# Nanobody design against a bacterial DUF433 domain-containing protein

Target, a bacterial DUF433 domain-containing protein: MGFQRISADPGRMGGLPTIRDTRVTVTAVLGQLAAGQTPQDIVRDYPYLELDDIYAALAFASATLAEREMPFVAA

Starting nanobody (numbered sequentially, not by an antibody scheme): QVQLVESGGGLVQPGGSLRLSCAASRSISDLLDSGWYRQAPGKERESVASHEKFGPIYYADSVKGRFTISRDNAKNTVYLQMNSLKPEDTAVYYCTTHYRGERPDSWGQGTQVTVSS

Backbone model:
């Protein structure tokens, strides 16, 4: 996968995709956007992130969705 | 600067329970994330439990069903309830927090948990 700003390390968040070597998961970035936060709001809250990190999380999620079947399973 | 104090560790028999506490010097109602990780002698540090405000609660596979992360905003404390403890859970446990607009706080002192038969 050609996402330089996204990594997965079994010793960090159990191998969940994160922004670079931080503990901020791609899921947490998407969750904040879904809650109405802008990329600028997120970088303000996480001053060690860059705006390009937010867009990288979106690009990673988009590529992941394009390559898999989505199970829509009722709870 | 936030101060974090981990406590609640100790010596316990297999099958026993402990509750670890991470007391913060600031209100925790604005935390973006909180979590626990551990390091046993001769092993790499591993994430045990994590709660990102906008993400899922994460538990390592080795502790799922036995450990529960929680918080009490009135006491400014994050907890790790550890049940059905095993010798493999022996480690120093560390709390981490992340407040809006700041870098994550990872305190290096930790609290020792020892599970021995």
């Amino acid at each position: 996968m050609g996402f330089q700003r996204i990594s997965a390390d079994p010793g960090r968040m159990g191998g969940l995709p994160t922004i670079r070597d931080t503990r901020v998961t791609v899921t947490a970035v998407l969750g904040q956007l879904a809650a109405g936060q802008t990329p600028q709001d997120i970088v303000r809250d996480y001053p060690y992130l860059e705006l390009d990190d937010i867009y990288a999380a979106l690009a990673f999620a988009s590529a992941t969705l394009a390559e898999r079947e989505m199970p829509f399973v009722a709870a | 600067q936030v101060q974090l104090v981990e406590s609640g560790g100790g010596l316990v028999q297999p099958g026993g329970s402990l509750r670890l506490s991470c007391a913060a010097s600031r209100s925790i109602s604005d935390l973006l994330d909180s979590g626990w990780y551990r390091q046993a002698p001769g092993k790499e540090r591993e994430s045990v439990a994590s709660h990102e405000k906008f993400g899922p609660i994460y538990y390592a596979d080795s502790v799922k069903g036995r450990f529960t992360i929680s918080r009490d905003n009135a006491k400014n404390t994050v907890y790790l309830q550890m049940n059905s403890l095993k010798p493999e859970d022996t480690a120093v446990y560390y709390c981490t927090t992340h407040y809006r607009g700041e870098r994550p706080d990872s305190w290096g002192q930790g609290t020792q948990v020892t599970v021995s038969s």

All structures and binding outcomes here are computed predictions, not measurements.

## Round 1: Y58E and Y99R

The starting nanobody had no reliable pose, so neither Y58 in CDR2 nor Y99 in CDR3 had known contacts. Together, Y58E and Y99R scored below the start. The variant also lacked a reliable pose, leaving no structural explanation, and the start remained the working design.

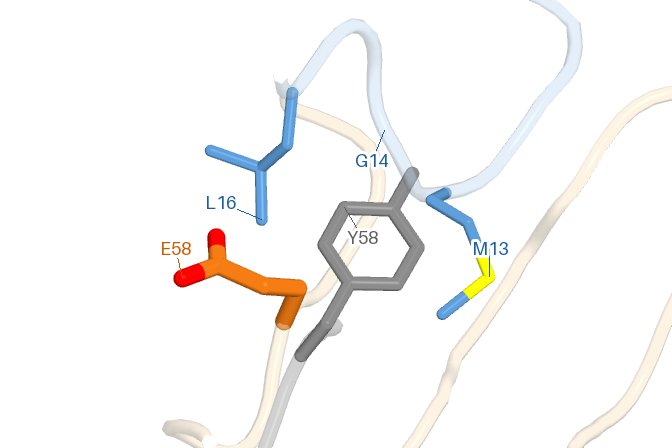
Y58E near target M13, G14 and L16, with the old side chain in gray, the new one in orange and target residues in blue. Here and below, any dashes link polar atoms that lie close in one sampled model; the discussion ignores those that don't recur across predictions.

## Round 2: D33F and F54G

D33F made a CDR1 acid aromatic, and F54G removed a ring from CDR2; neither old residue had assignable contacts. Predicted binding was far stronger, and the pair was kept. In the pose that emerged, F33 lay against target R23, while G54 grazed helical target residues T27, A28, G31 and Q32. A ring suits arginine's flat, charged end, and glycine may let CDR2 approach the helix, but this round could not separate the effects.

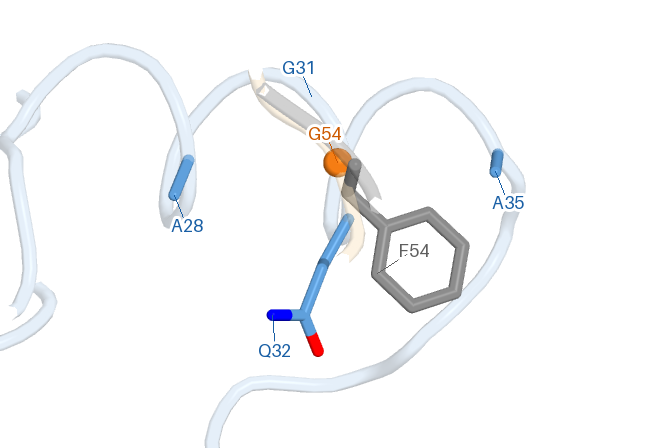
F54G with target A28, G31, Q32 and A35.

## Round 3: Y58G

Binder Y58 rested on target loop residues M13 and G14 and hydrogen-bonded to the G14 backbone. Y58G was predicted to be severely damaging and was dropped. No dependable pose remained, probably because glycine offers neither the ring nor the hydroxyl that held this loop.

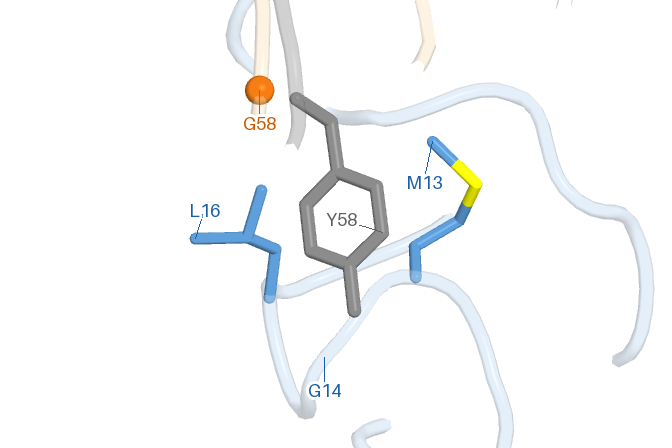
Y58G with target M13, G14 and L16.

## Round 4: F33W

F33W enlarged the CDR1 ring that lay against target R23. It scored far below the working design, which kept F33. The complex could no longer be placed with confidence, suggesting that the larger indole fitted poorly even though tryptophan often pairs well with arginine.

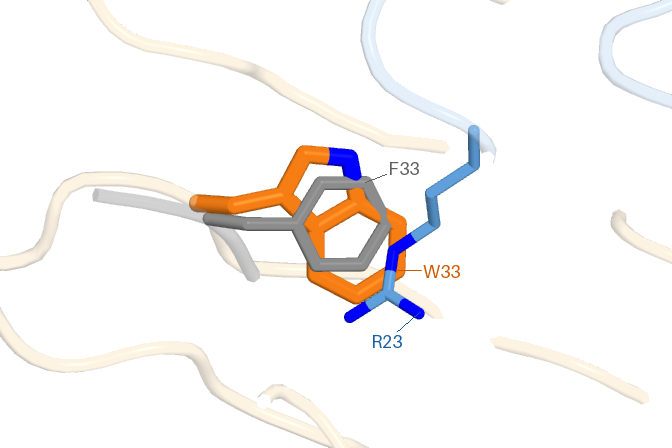
F33W with target R23.

## Round 5: G54W and P104D

Binder G54 lightly touched the target helix, and P104 in CDR3 sat against target R23 and Y48. With G54W and P104D, predicted binding was weaker, and neither was retained.

W54 reached target Q32, A35 and Q37, but neighbouring binder K53 lost its packing and backbone hydrogen bond to Q32. D104 made no lasting contact, although binder D105 gained a salt bridge to R23. The indole may have displaced CDR2, but losing the proline could also have mattered.

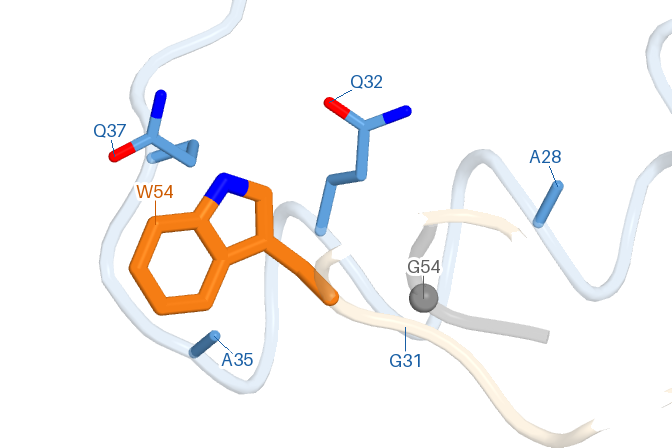
G54W with target A28, G31, Q32, A35 and Q37.

## Round 6: G101L

G101L added a branched side chain where CDR3 made a backbone-to-backbone hydrogen bond with target D45. Predicted binding was much weaker, so G101 stayed. The variant had no reliable pose. Such a close backbone approach may require glycine's small size or its unusual range of backbone angles.

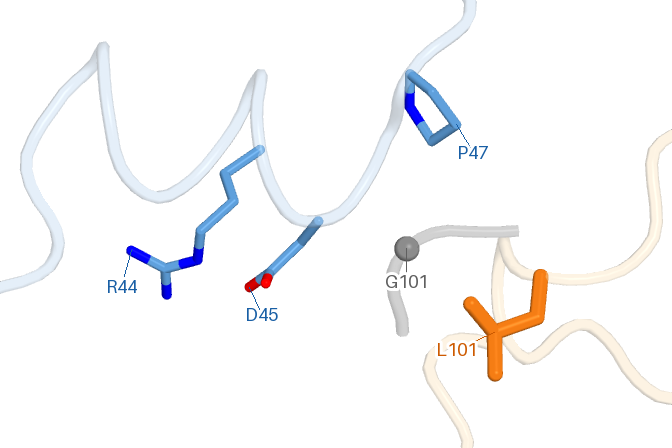
G101L laid onto the earlier pose, with target R44, D45 and P47.

## Round 7: S34T and R103S

Binder S34 in CDR1 had no persistent target contact, and R103 in CDR3 only brushed target Y48. S34T with R103S was predicted to be highly advantageous and became the working design.

T34 still made no steady contact, while S103 settled against target P47. Binder P104 left R23 and Y48, and D105 formed a salt bridge with R23. Removing a long, positive side chain may have let CDR3 reseat near the target arginine, though an indirect contribution from T34 could not be excluded.

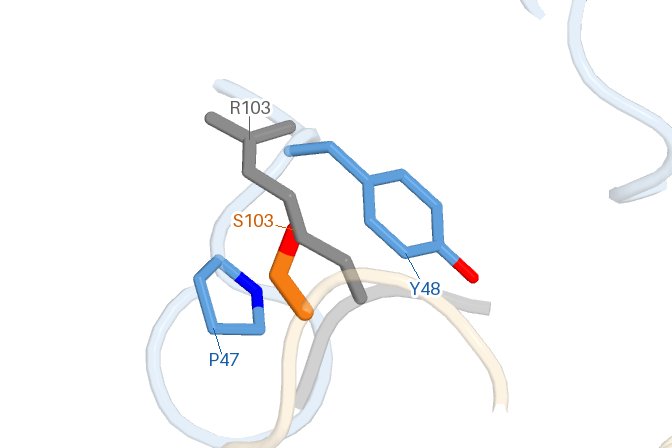
R103S with target P47 and Y48.

## Round 8: G55I and G101W

G55I and G101W replaced two glycines: G55 in CDR2 skimmed target T27 and A28, and G101 bonded to the D45 backbone. The variant scored far below the working design and was discarded. No credible pose was found. Either side chain could have crowded a close approach, and G101L had already pointed that way for position 101.

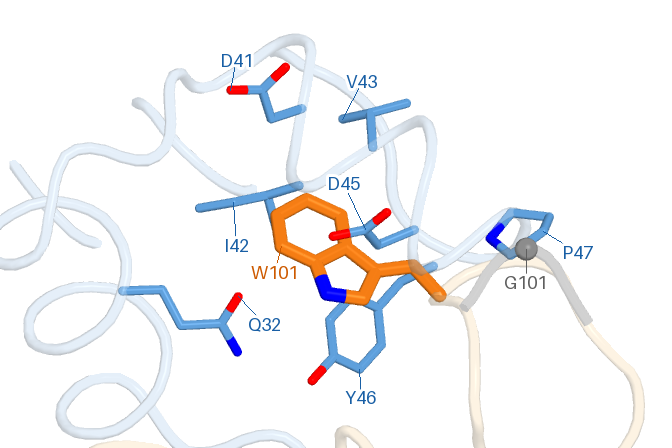
G101W laid onto the earlier pose, with target Q32, D41, I42, V43, D45, Y46 and P47.

## Round 9: G55L

G55L changed only the glycine beside target T27 and A28. It was predicted to be strongly damaging and was not kept. L55 did pack against both residues, but binder Y58 lost its packing on target G14. The added bulk probably shifted CDR2, trading a valuable contact for a less useful one.

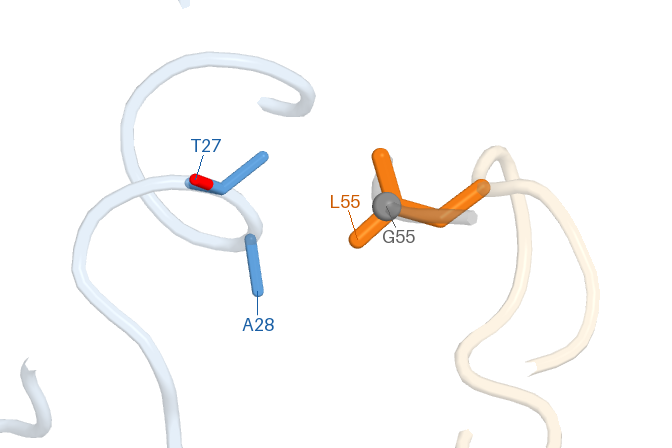
G55L with target T27 and A28.

## Round 10: E52A and D105S

Binder E52 in CDR2 and D105 both formed salt bridges with target R23. E52 also touched target A28 and Y46, hydrogen-bonding to the latter. E52A with D105S made predicted binding far weaker, and both acids were retained. The pose became uncertain, plausibly because R23 had lost its charge partners, although each mutation's share was unknown.

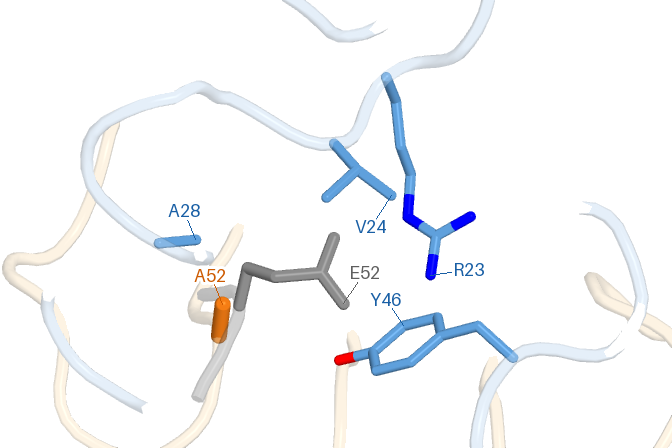
E52A laid onto the earlier pose, with target R23, V24, A28 and Y46.

## Round 11: F33D and H98N

Binder F33 lay on target R23, while H98 in CDR3 hydrogen-bonded to the target D45 backbone and packed against Y46 and Y48. The combination of F33D and H98N scored far below the working design and was set aside.

D33 formed a salt bridge with R23, but binder E52 left R23 and Y46 for target T25. N98 hydrogen-bonded to Y48 without preserving the histidine's other contacts. The new acid may have competed with E52, and the smaller amide probably covered the tyrosines less well.

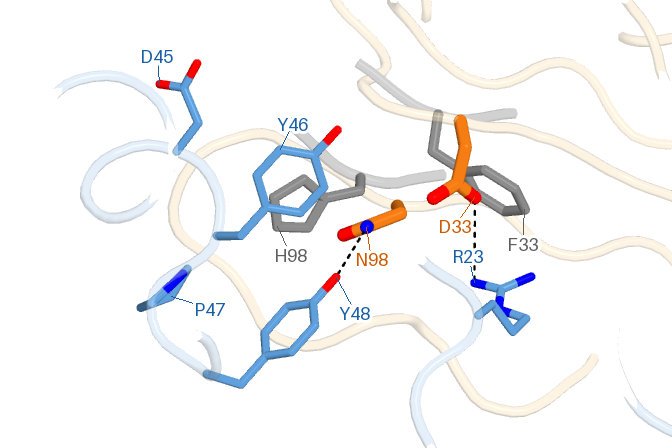
H98N and F33D with target R23, D45, Y46, P47 and Y48.

## Round 12: I28F

Binder I28 in CDR1 had no consistent contact with the target. I28F was predicted to be advantageous and was carried forward. F28 also stayed off the interface, while binder D105 gained a hydrogen bond to target Y48. An indirect effect on loop shape was possible, but the contacts did not explain how.

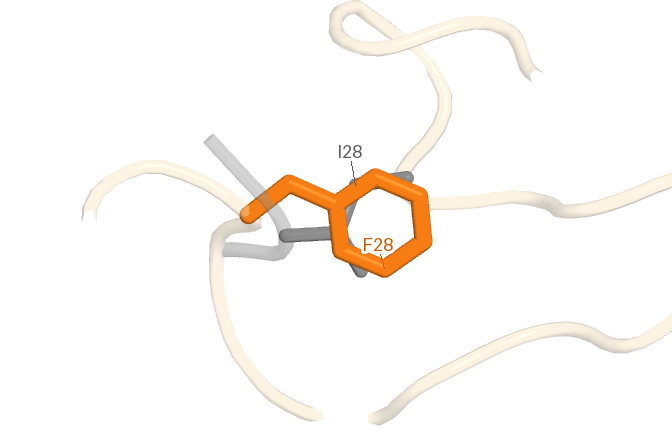
I28F, with no target residue close enough to be drawn.

## Round 13: E52W and Y58W

E52W replaced the acid that engaged target R23, A28 and Y46, and Y58W replaced the tyrosine on target M13 and G14. Predicted binding was much weaker, and the working design stood.

W52 packed against R23, V24, A28 and Y46 and hydrogen-bonded to the R23 backbone. W58 extended to target L16, and binder T96 and T97 also met R23. However, the E52 salt bridge and the hydrogen bonds from E52 to Y46 and Y58 to G14 were gone. Broader packing apparently could not replace these polar interactions.

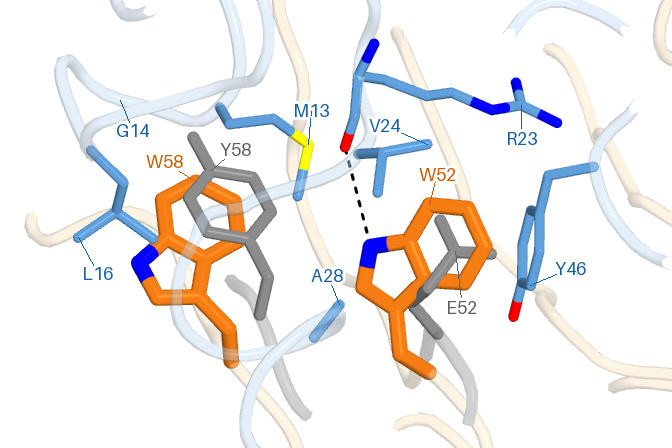
E52W and Y58W with target M13, G14, L16, R23, V24, A28 and Y46.

## Round 14: F33R and G54S

F33R put a positive charge in place of the ring on target R23, and G54S added a small side chain where CDR2 grazed the target helix. The pair was predicted to be very damaging and was not adopted. No reliable pose remained. Repulsion between the arginines was a plausible cause, though serine may also have disturbed CDR2.

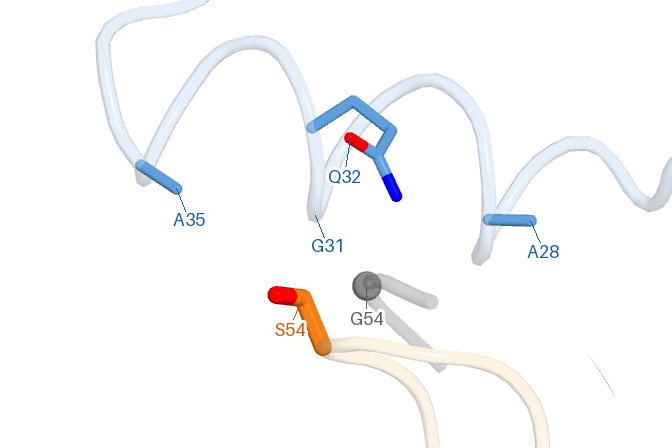
G54S with target A28, G31, Q32 and A35.

## Round 15: E52T

E52T alone altered the acid that bridged to target R23 and contacted A28 and Y46. It scored far below the working design, so E52 stayed. The model could not settle on a pose. Threonine is shorter and uncharged, and this result supported the inference that glutamate's reach and charge mattered in their own right.

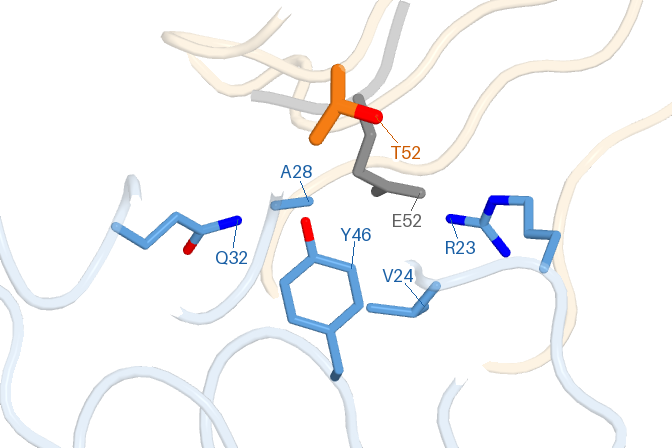
E52T laid onto the earlier pose, with target R23, V24, A28, Q32 and Y46.

## Round 16: F33E and G54F

F33E replaced the ring on target R23 with an acid, and G54F restored the original ring where glycine skimmed the helix. Predicted binding was far weaker, and both mutations were dropped.

E33 formed a salt bridge with R23, and F54 lay against target G31, Q32 and A35. As in round 11, binder E52 moved from R23 and Y46 to T25. This recurrence suggested that an acid at position 33 displaced E52, although neither acid was tested alone in this pose.

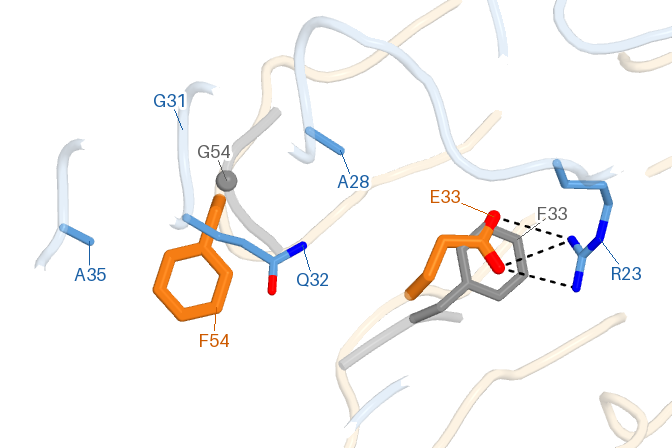
G54F and F33E with target R23, A28, G31, Q32 and A35.

## Round 17: G54Y

G54Y introduced a ring beside target T27, A28, G31 and Q32, which the glycine had only lightly touched. The mutation was predicted to be severely damaging and was not kept.

Y54 packed against Q32 and A35, and binder S47 met target M13, but Y58 lost its packing on G14. Binder R100 also moved away from the like-charged target R44, without rescuing the result. As with G55L, bulk facing the helix probably shifted CDR2.

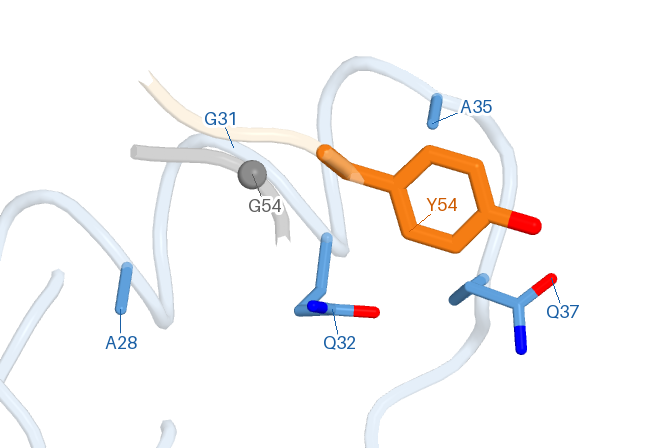
G54Y with target A28, G31, Q32, A35 and Q37.

## Final design and what the target wants

The best design, from round 12, carried I28F, D33F, S34T, F54G and R103S. It had a confidently modelled interface, and predicted binding was far stronger than at the start.

Final nanobody: QVQLVESGGGLVQPGGSLRLSCAASRSFSDLLFTGWYRQAPGKERESVASHEKGGPIYYADSVKGRFTISRDNAKNTVYLQMNSLKPEDTAVYYCTTHYRGESPDSWGQGTQVTVSS

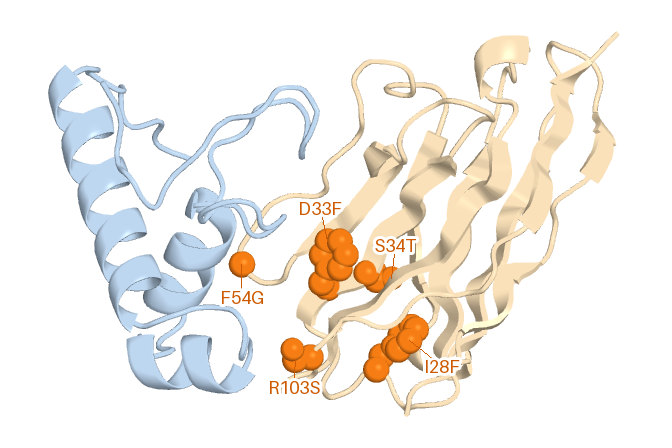
The whole final complex, with the target in pale blue, the binder in pale orange and side chains that differ from the start as orange spheres.

The predictions favored surrounding target R23 with a phenylalanine at binder position 33 and acids at 52 and 105. They also favored Y58 against the target's M13–G14 loop, and glycines at 54 and 55 facing the helix, where K53 bonded through its backbone to target Q32.

Around target D45–Y48, the preferred design used H98 for packing and hydrogen bonds, G101 for a close backbone approach and a small serine at 103 against P47. Binder L32 packed on D45 and Y46, and R100 formed a salt bridge with D45, though neither was varied. Binder F28 and T34 lay off the interface, and only F28 was shown to help the prediction by itself.

The predictions disfavored bulk at binder positions 54, 55 and 101, tryptophan or a charge at 33, and loss of the E52 acid or Y58 tyrosine. New contacts generally did not pay when they came at the expense of these existing interactions.